The rhodanese domain of human dual specificity protein phosphatase 10 posed a problem of mixed chemistry. At the site considered here, strands and helices placed hydrophobic side chains among glutamates and lysines, and covering a nonpolar surface risks stripping water from the charges beside it. A nanobody was varied against this domain in steps, each compared with the best design so far, called the template. All structures and changes in binding described here were computed, and none was measured.

Target sequence: PSQGPVIIDCRPFMEYNKSHIQGAVHINCADKISRRRLQQGKITVLDLISCREGKDSFKRIFSKEIIVYDENTNEPSRVMPSQPLHIVLESLKREGKEPLVLKGGLSSFKQNHENLCD

Starting nanobody: QVQLQESGGGLVQPGGSLRLSCAASGFTLSNYSMSWVRQAPGEGREWVSYILPGIGFAYYADSVKGRFTIARDNVKNTLYLLMDSLKSDDTAVYYCARGGEPRTIDISIEDYHVWGQGTQVTVSS

Residues were numbered sequentially along each chain, without an antibody numbering scheme.

The first step combined F57Y in CDR2 with D106E and D111Q in CDR3, and the design ranked worse. Neither it nor the starting nanobody could be placed reliably on the target, so no contacts explained the difference. The starting sequence remained the template.

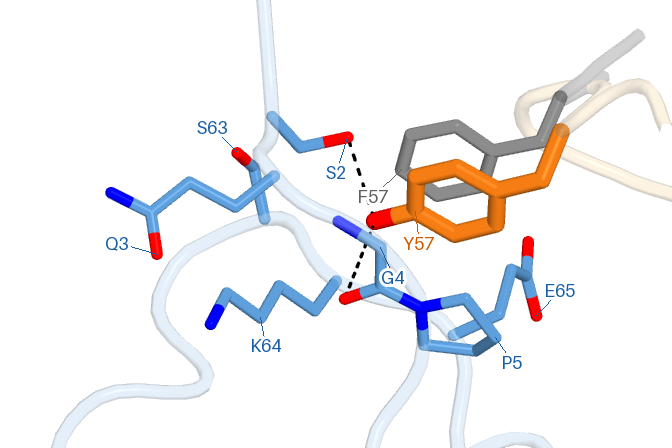
F57Y near target Gly4, Pro5 and Glu65, with the old side chain in gray, the new one in orange and target residues in blue. Here and below, any dashes link polar atoms that lie close in one sampled model; the text follows the consensus of the predictions, so the two can differ.

With T104V in CDR3, predicted binding improved, and this design became the template. The nanobody now took up a defined position, with its Val104 against target Pro76 and Lys103. Valine resembles threonine in shape but has a methyl in place of the hydroxyl, which probably suited the proline ring and the hydrocarbon stem of the lysine.

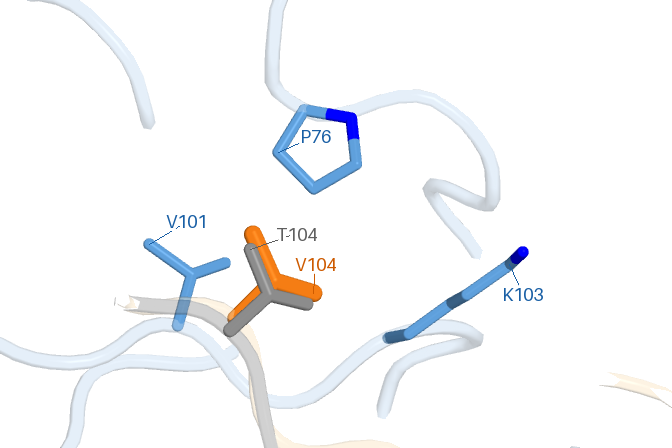
T104V with target Pro76, Val101 and Lys103.

The CDR2 substitutions P53V, G54H and F57V together reduced predicted binding and were dropped. In the template, binder Pro53 had rested on target Leu100, Gly54 had grazed target Glu65, and Phe57 had covered target Gly4, Pro5 and Glu65. The variant had no dependable placement. Loss of the rigid proline, the flexible glycine or the aromatic ring could each have contributed.

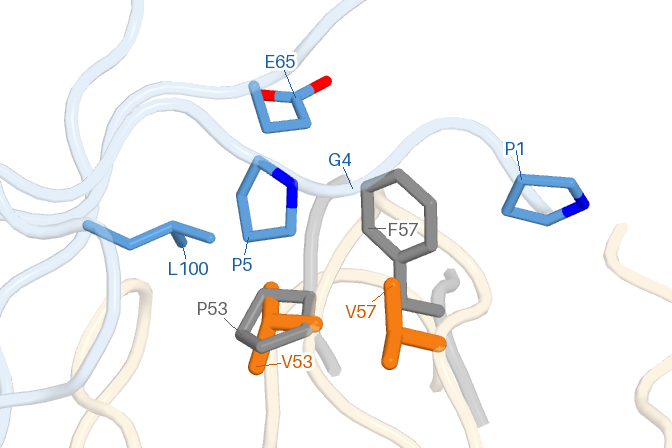
F57V and P53V with target Gly4, Pro5, Glu65 and Leu100.

I107V in CDR3 left predicted binding essentially unchanged, and the template stood. Binder Ile107 had lain against target Leu102 and Phe109. The smaller valine kept both, reached target Ser108 and His113, and formed a backbone hydrogen bond to target Asn112. Meanwhile, binder Ile55 and Phe57 lost interactions with target Glu65, which may have offset these gains.

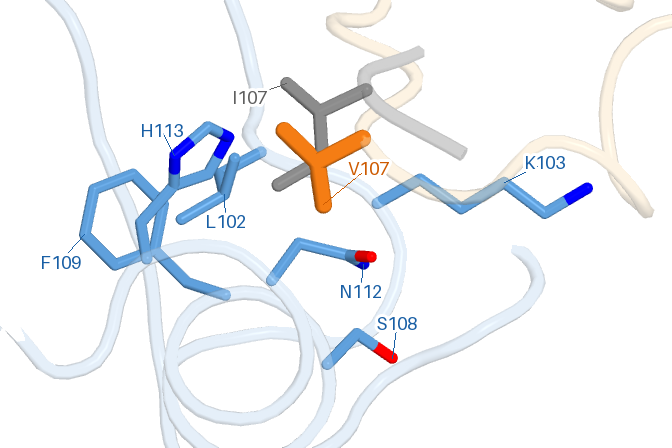
I107V with target Leu102, Ser108, Phe109, Asn112 and His113.

A design carrying R103G, V104I and I107M ranked about level with the template and was not adopted. Binder Arg103 had formed a salt bridge with target Glu98 and leaned on Leu100, whereas glycine retained only the main-chain hydrogen bond to target Val101. Binder Ile104 kept the partners of valine, and Met107 added contact with target His113 and a backbone hydrogen bond to Asn112. Gains and losses may have cancelled.

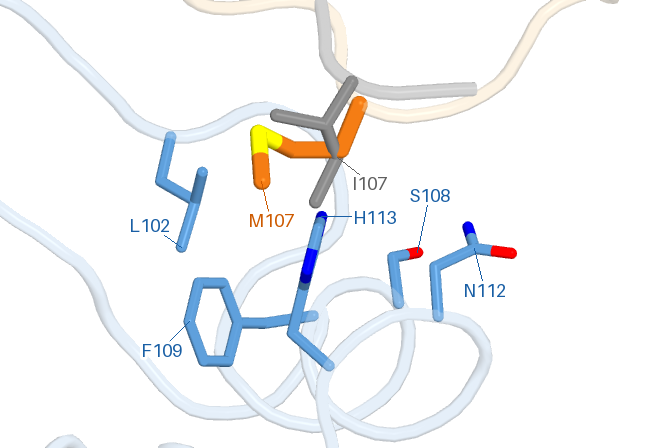
I107M with target Leu102, Phe109, Asn112 and His113.

I55E in CDR2 improved predicted binding and was carried forward. The isoleucine had contacted target Lys64 and Glu65. Glutamate preserved the backbone hydrogen bond to Glu65 and added a hydrogen bond to target Ser63, while binder Arg103 gained a salt bridge with Glu65. These polar interactions apparently outweighed the cost of bringing two negative side chains close together.

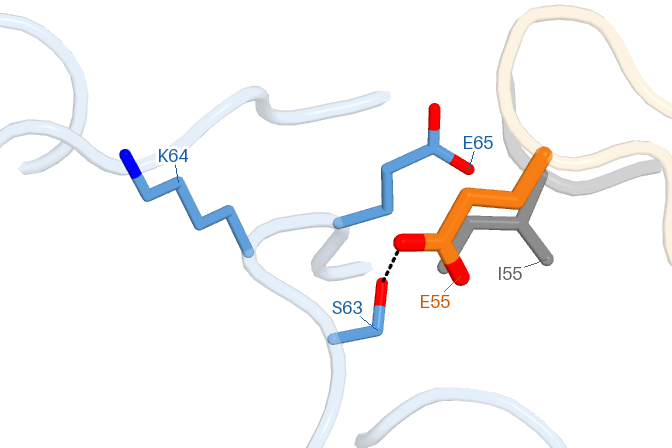
I55E with target Ser63, Lys64 and Glu65.

After S108R in CDR3, the design ranked slightly better and became the template. The serine had only brushed target Asn112, and the longer arginine made similarly faint contact with target Ser108 and Asn112. Binder Arg103 also settled against target Glu98, but the contacts offered little explanation for the small gain.

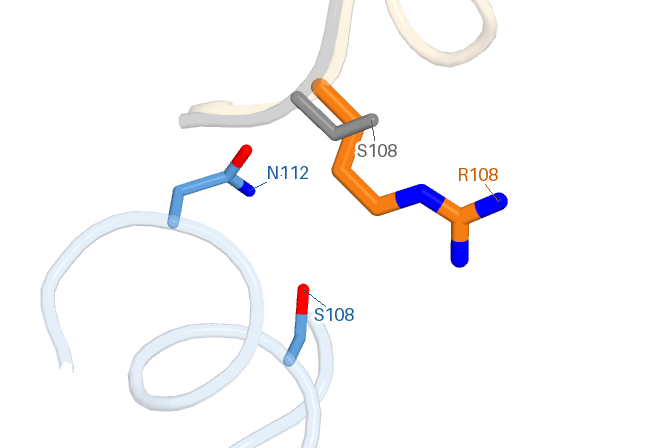
Binder S108R with target Ser108 and Asn112.

G54R, R103K and I105R, introduced together, greatly reduced predicted binding and were discarded. In the template, binder Ile105 had nestled among target Ile67, Leu100, Val101 and Leu102, its main chain hydrogen-bonded to those of Val101 and Lys103. The variant could no longer be positioned with confidence. Placing a charge on this hydrophobic patch was a plausible cause, although the effect of I105R was not separated from the other two.

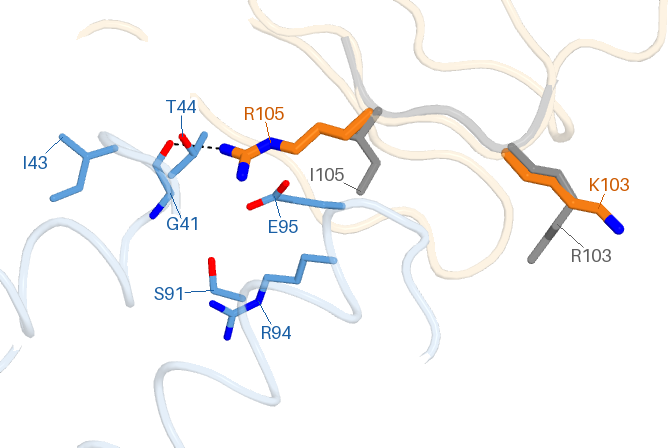
I105R and R103K, with the old binder laid onto the new pose, near target Ile43, Thr44, Arg94 and Glu95.

R103L made no appreciable difference to predicted binding, so the template kept its arginine. Leucine gave up the salt bridge to target Glu65 and the hydrogen bond to the Glu98 backbone, but still lay on target Leu100 and paired with the Val101 main chain. The charge therefore seemed dispensable, perhaps helped by new hydrogen bonds from CDR2 to target Lys64 and Glu65.

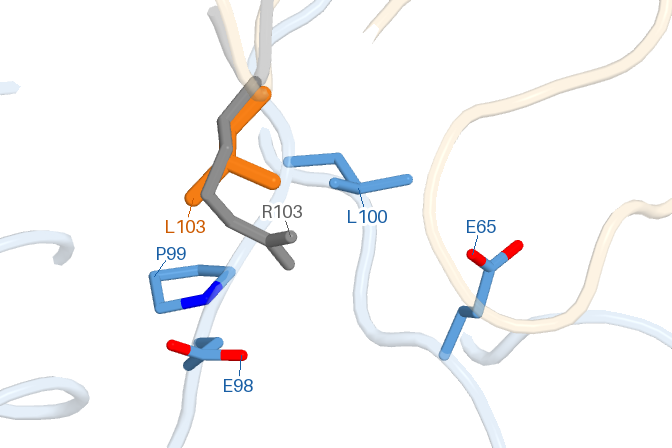
R103L with target Glu65, Glu98 and Leu100.

The combination of F57L, R103W and I105V ranked far worse and was set aside. Binder Leu57 kept target Pro5 but exchanged Gly4 for Glu65, and Trp103 kept target Leu100 without the polar contacts of the arginine side chain. Binder Val105 held its main-chain hydrogen bonds but no longer pressed against target Val101. A poorer fit along the target strand may have been responsible, though no single substitution could be blamed.

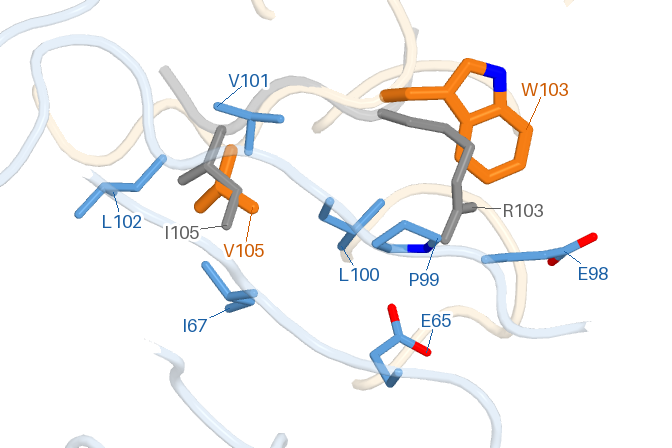
I105V and R103W with target Ile67, Glu98, Leu100, Val101 and Leu102.

Predicted binding was reduced by E55S, and the template was retained. Serine removed the close approach of like charges and hydrogen-bonded to target Glu65, but lost the bond to target Ser63. Binder Glu101 also lost its hydrogen bond to target Ser77. These losses may have mattered more than the relief of repulsion or the new nonpolar contacts made by binder Leu52.

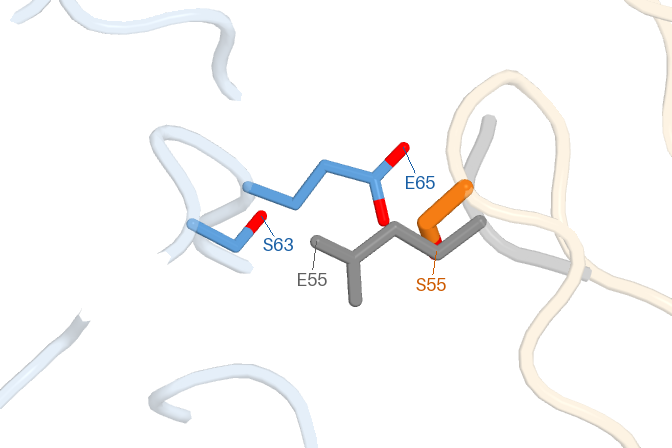
E55S with target Ser63 and Glu65.

R103G, this time alone, ranked worse and was not kept. The main-chain bond to target Val101 survived, and the changes elsewhere matched those seen with R103L. Unlike leucine, however, glycine could not cover target Leu100, which suggested that this nonpolar contact was the useful contribution of the side chain. The accompanying substitutions or the different template may have masked its loss earlier.

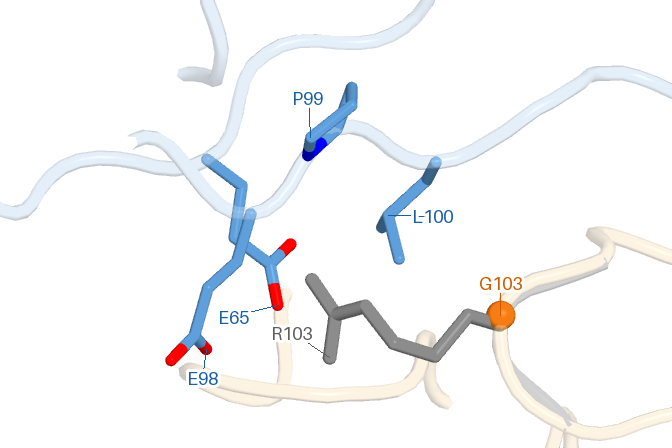
R103G with target Glu65, Glu98, Pro99 and Leu100.

The step combining E55G, D106S and H113T improved predicted binding and supplied a new template. Binder Gly55 barely reached target Glu65, shedding both the hydrogen bonds and the repulsion of glutamate, while binder Leu52 gained contact with target Pro5, Glu65 and Ile67. In CDR3, position 106 only skimmed target Lys103 before and after, position 113 had no lasting contact, and Asp111 lost its salt bridge to that lysine. A resettled CDR2 may have helped, but similar Leu52 contacts had accompanied E55S, so the cause remained uncertain.

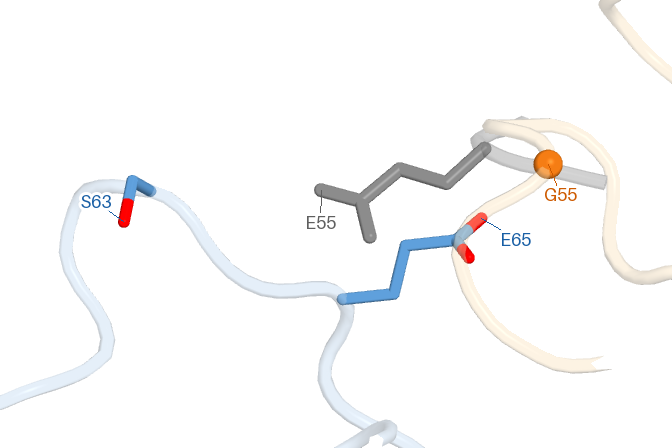
E55G with target Ser63 and Glu65.

L29I and S33T in CDR1, together with I107V, gave a slight improvement in predicted binding, and all three were retained. Neither CDR1 position made persistent contact with the target. Binder Val107 left target Leu102, stayed on Phe109, and gained contact with target Ser108 and a backbone hydrogen bond to Asn112. Binder Gly55 formed a backbone hydrogen bond to target Glu65, while the recent contacts of binder Leu52 disappeared. Since I107V alone had been neutral in an earlier template, the gain could not be assigned to it.

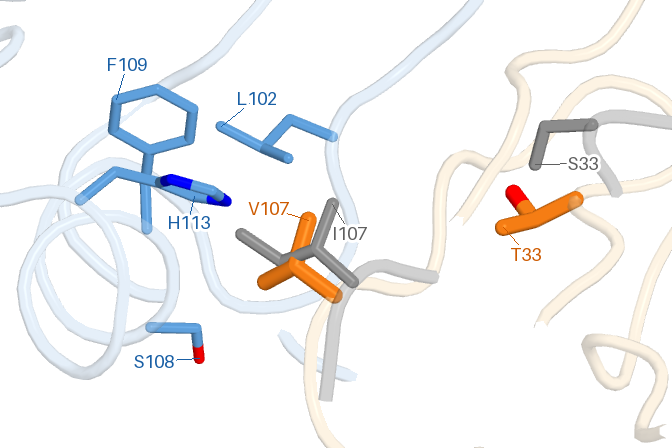
I107V and S33T with target Leu102, Ser108, Phe109 and His113.

With G55I, G99A and V104I, predicted binding stayed about the same, and the template was left as it was. Binder Ile55 added packing against target Lys64 and Glu65, Ile104 traded target Val101 for Pro76, and position 99 still made no stable contact. Binder Arg103 regained its salt bridge to target Glu65 but lost its main-chain bond to Val101. The extra bulk seemed merely to redistribute contacts.

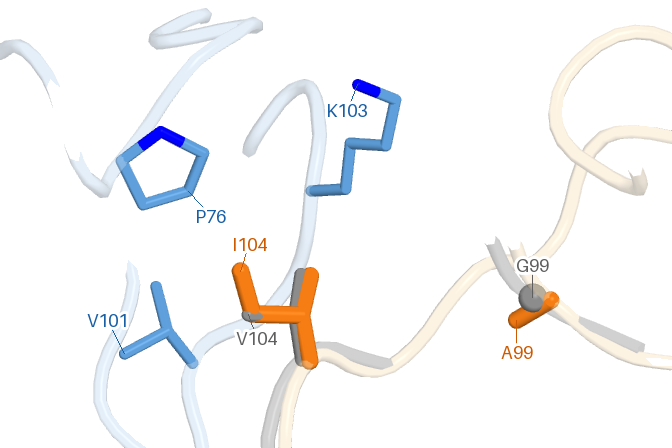
V104I and G99A with target Pro76, Val101 and Lys103.

The best design overall carried L29I, S33T, I55G, T104V, D106S, I107V, S108R and H113T. It ranked far better than the starting nanobody, and its interface was predicted with moderate confidence.

Final sequence: QVQLQESGGGLVQPGGSLRLSCAASGFTISNYTMSWVRQAPGEGREWVSYILPGGGFAYYADSVKGRFTIARDNVKNTLYLLMDSLKSDDTAVYYCARGGEPRVISVRIEDYTVWGQGTQVTVSS

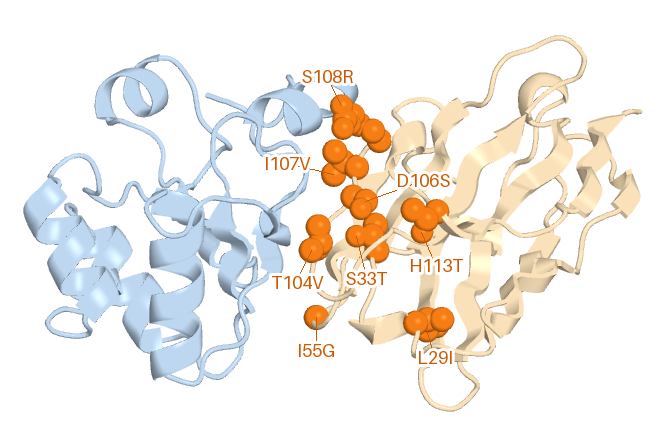
The final complex, with the target in pale blue, the binder in pale orange and side chains that differ from the start as orange spheres.

Taken together, the predictions favored a CDR3 whose main chain, at positions 103 and 105, paired with target Val101 and Lys103. Along this stretch they favored arginine or leucine at 103 to cover target Leu100, valine or isoleucine at 104, and isoleucine at 105 against target Ile67, Leu100 and Leu102. Binder position 107 accepted valine, isoleucine or methionine beside target Phe109. Arginine was slightly preferred at 108, where it ultimately hydrogen-bonded to target Asn74 and Ser108. Around this core, binder Pro53 met target Leu100, Phe57 covered target Gln3 to Pro5, and the aromatic Trp47, Tyr50 and Tyr59, which were never varied, gathered at target His113. Binder position 55 followed no simple rule, with glutamate and glycine each appearing in improved designs. The predictions disfavored threonine at 104, serine in place of Glu55 and glycine alone at 103, as well as every combination that replaced Phe57. The largest predicted losses came from combinations that altered Arg103 and Ile105 together.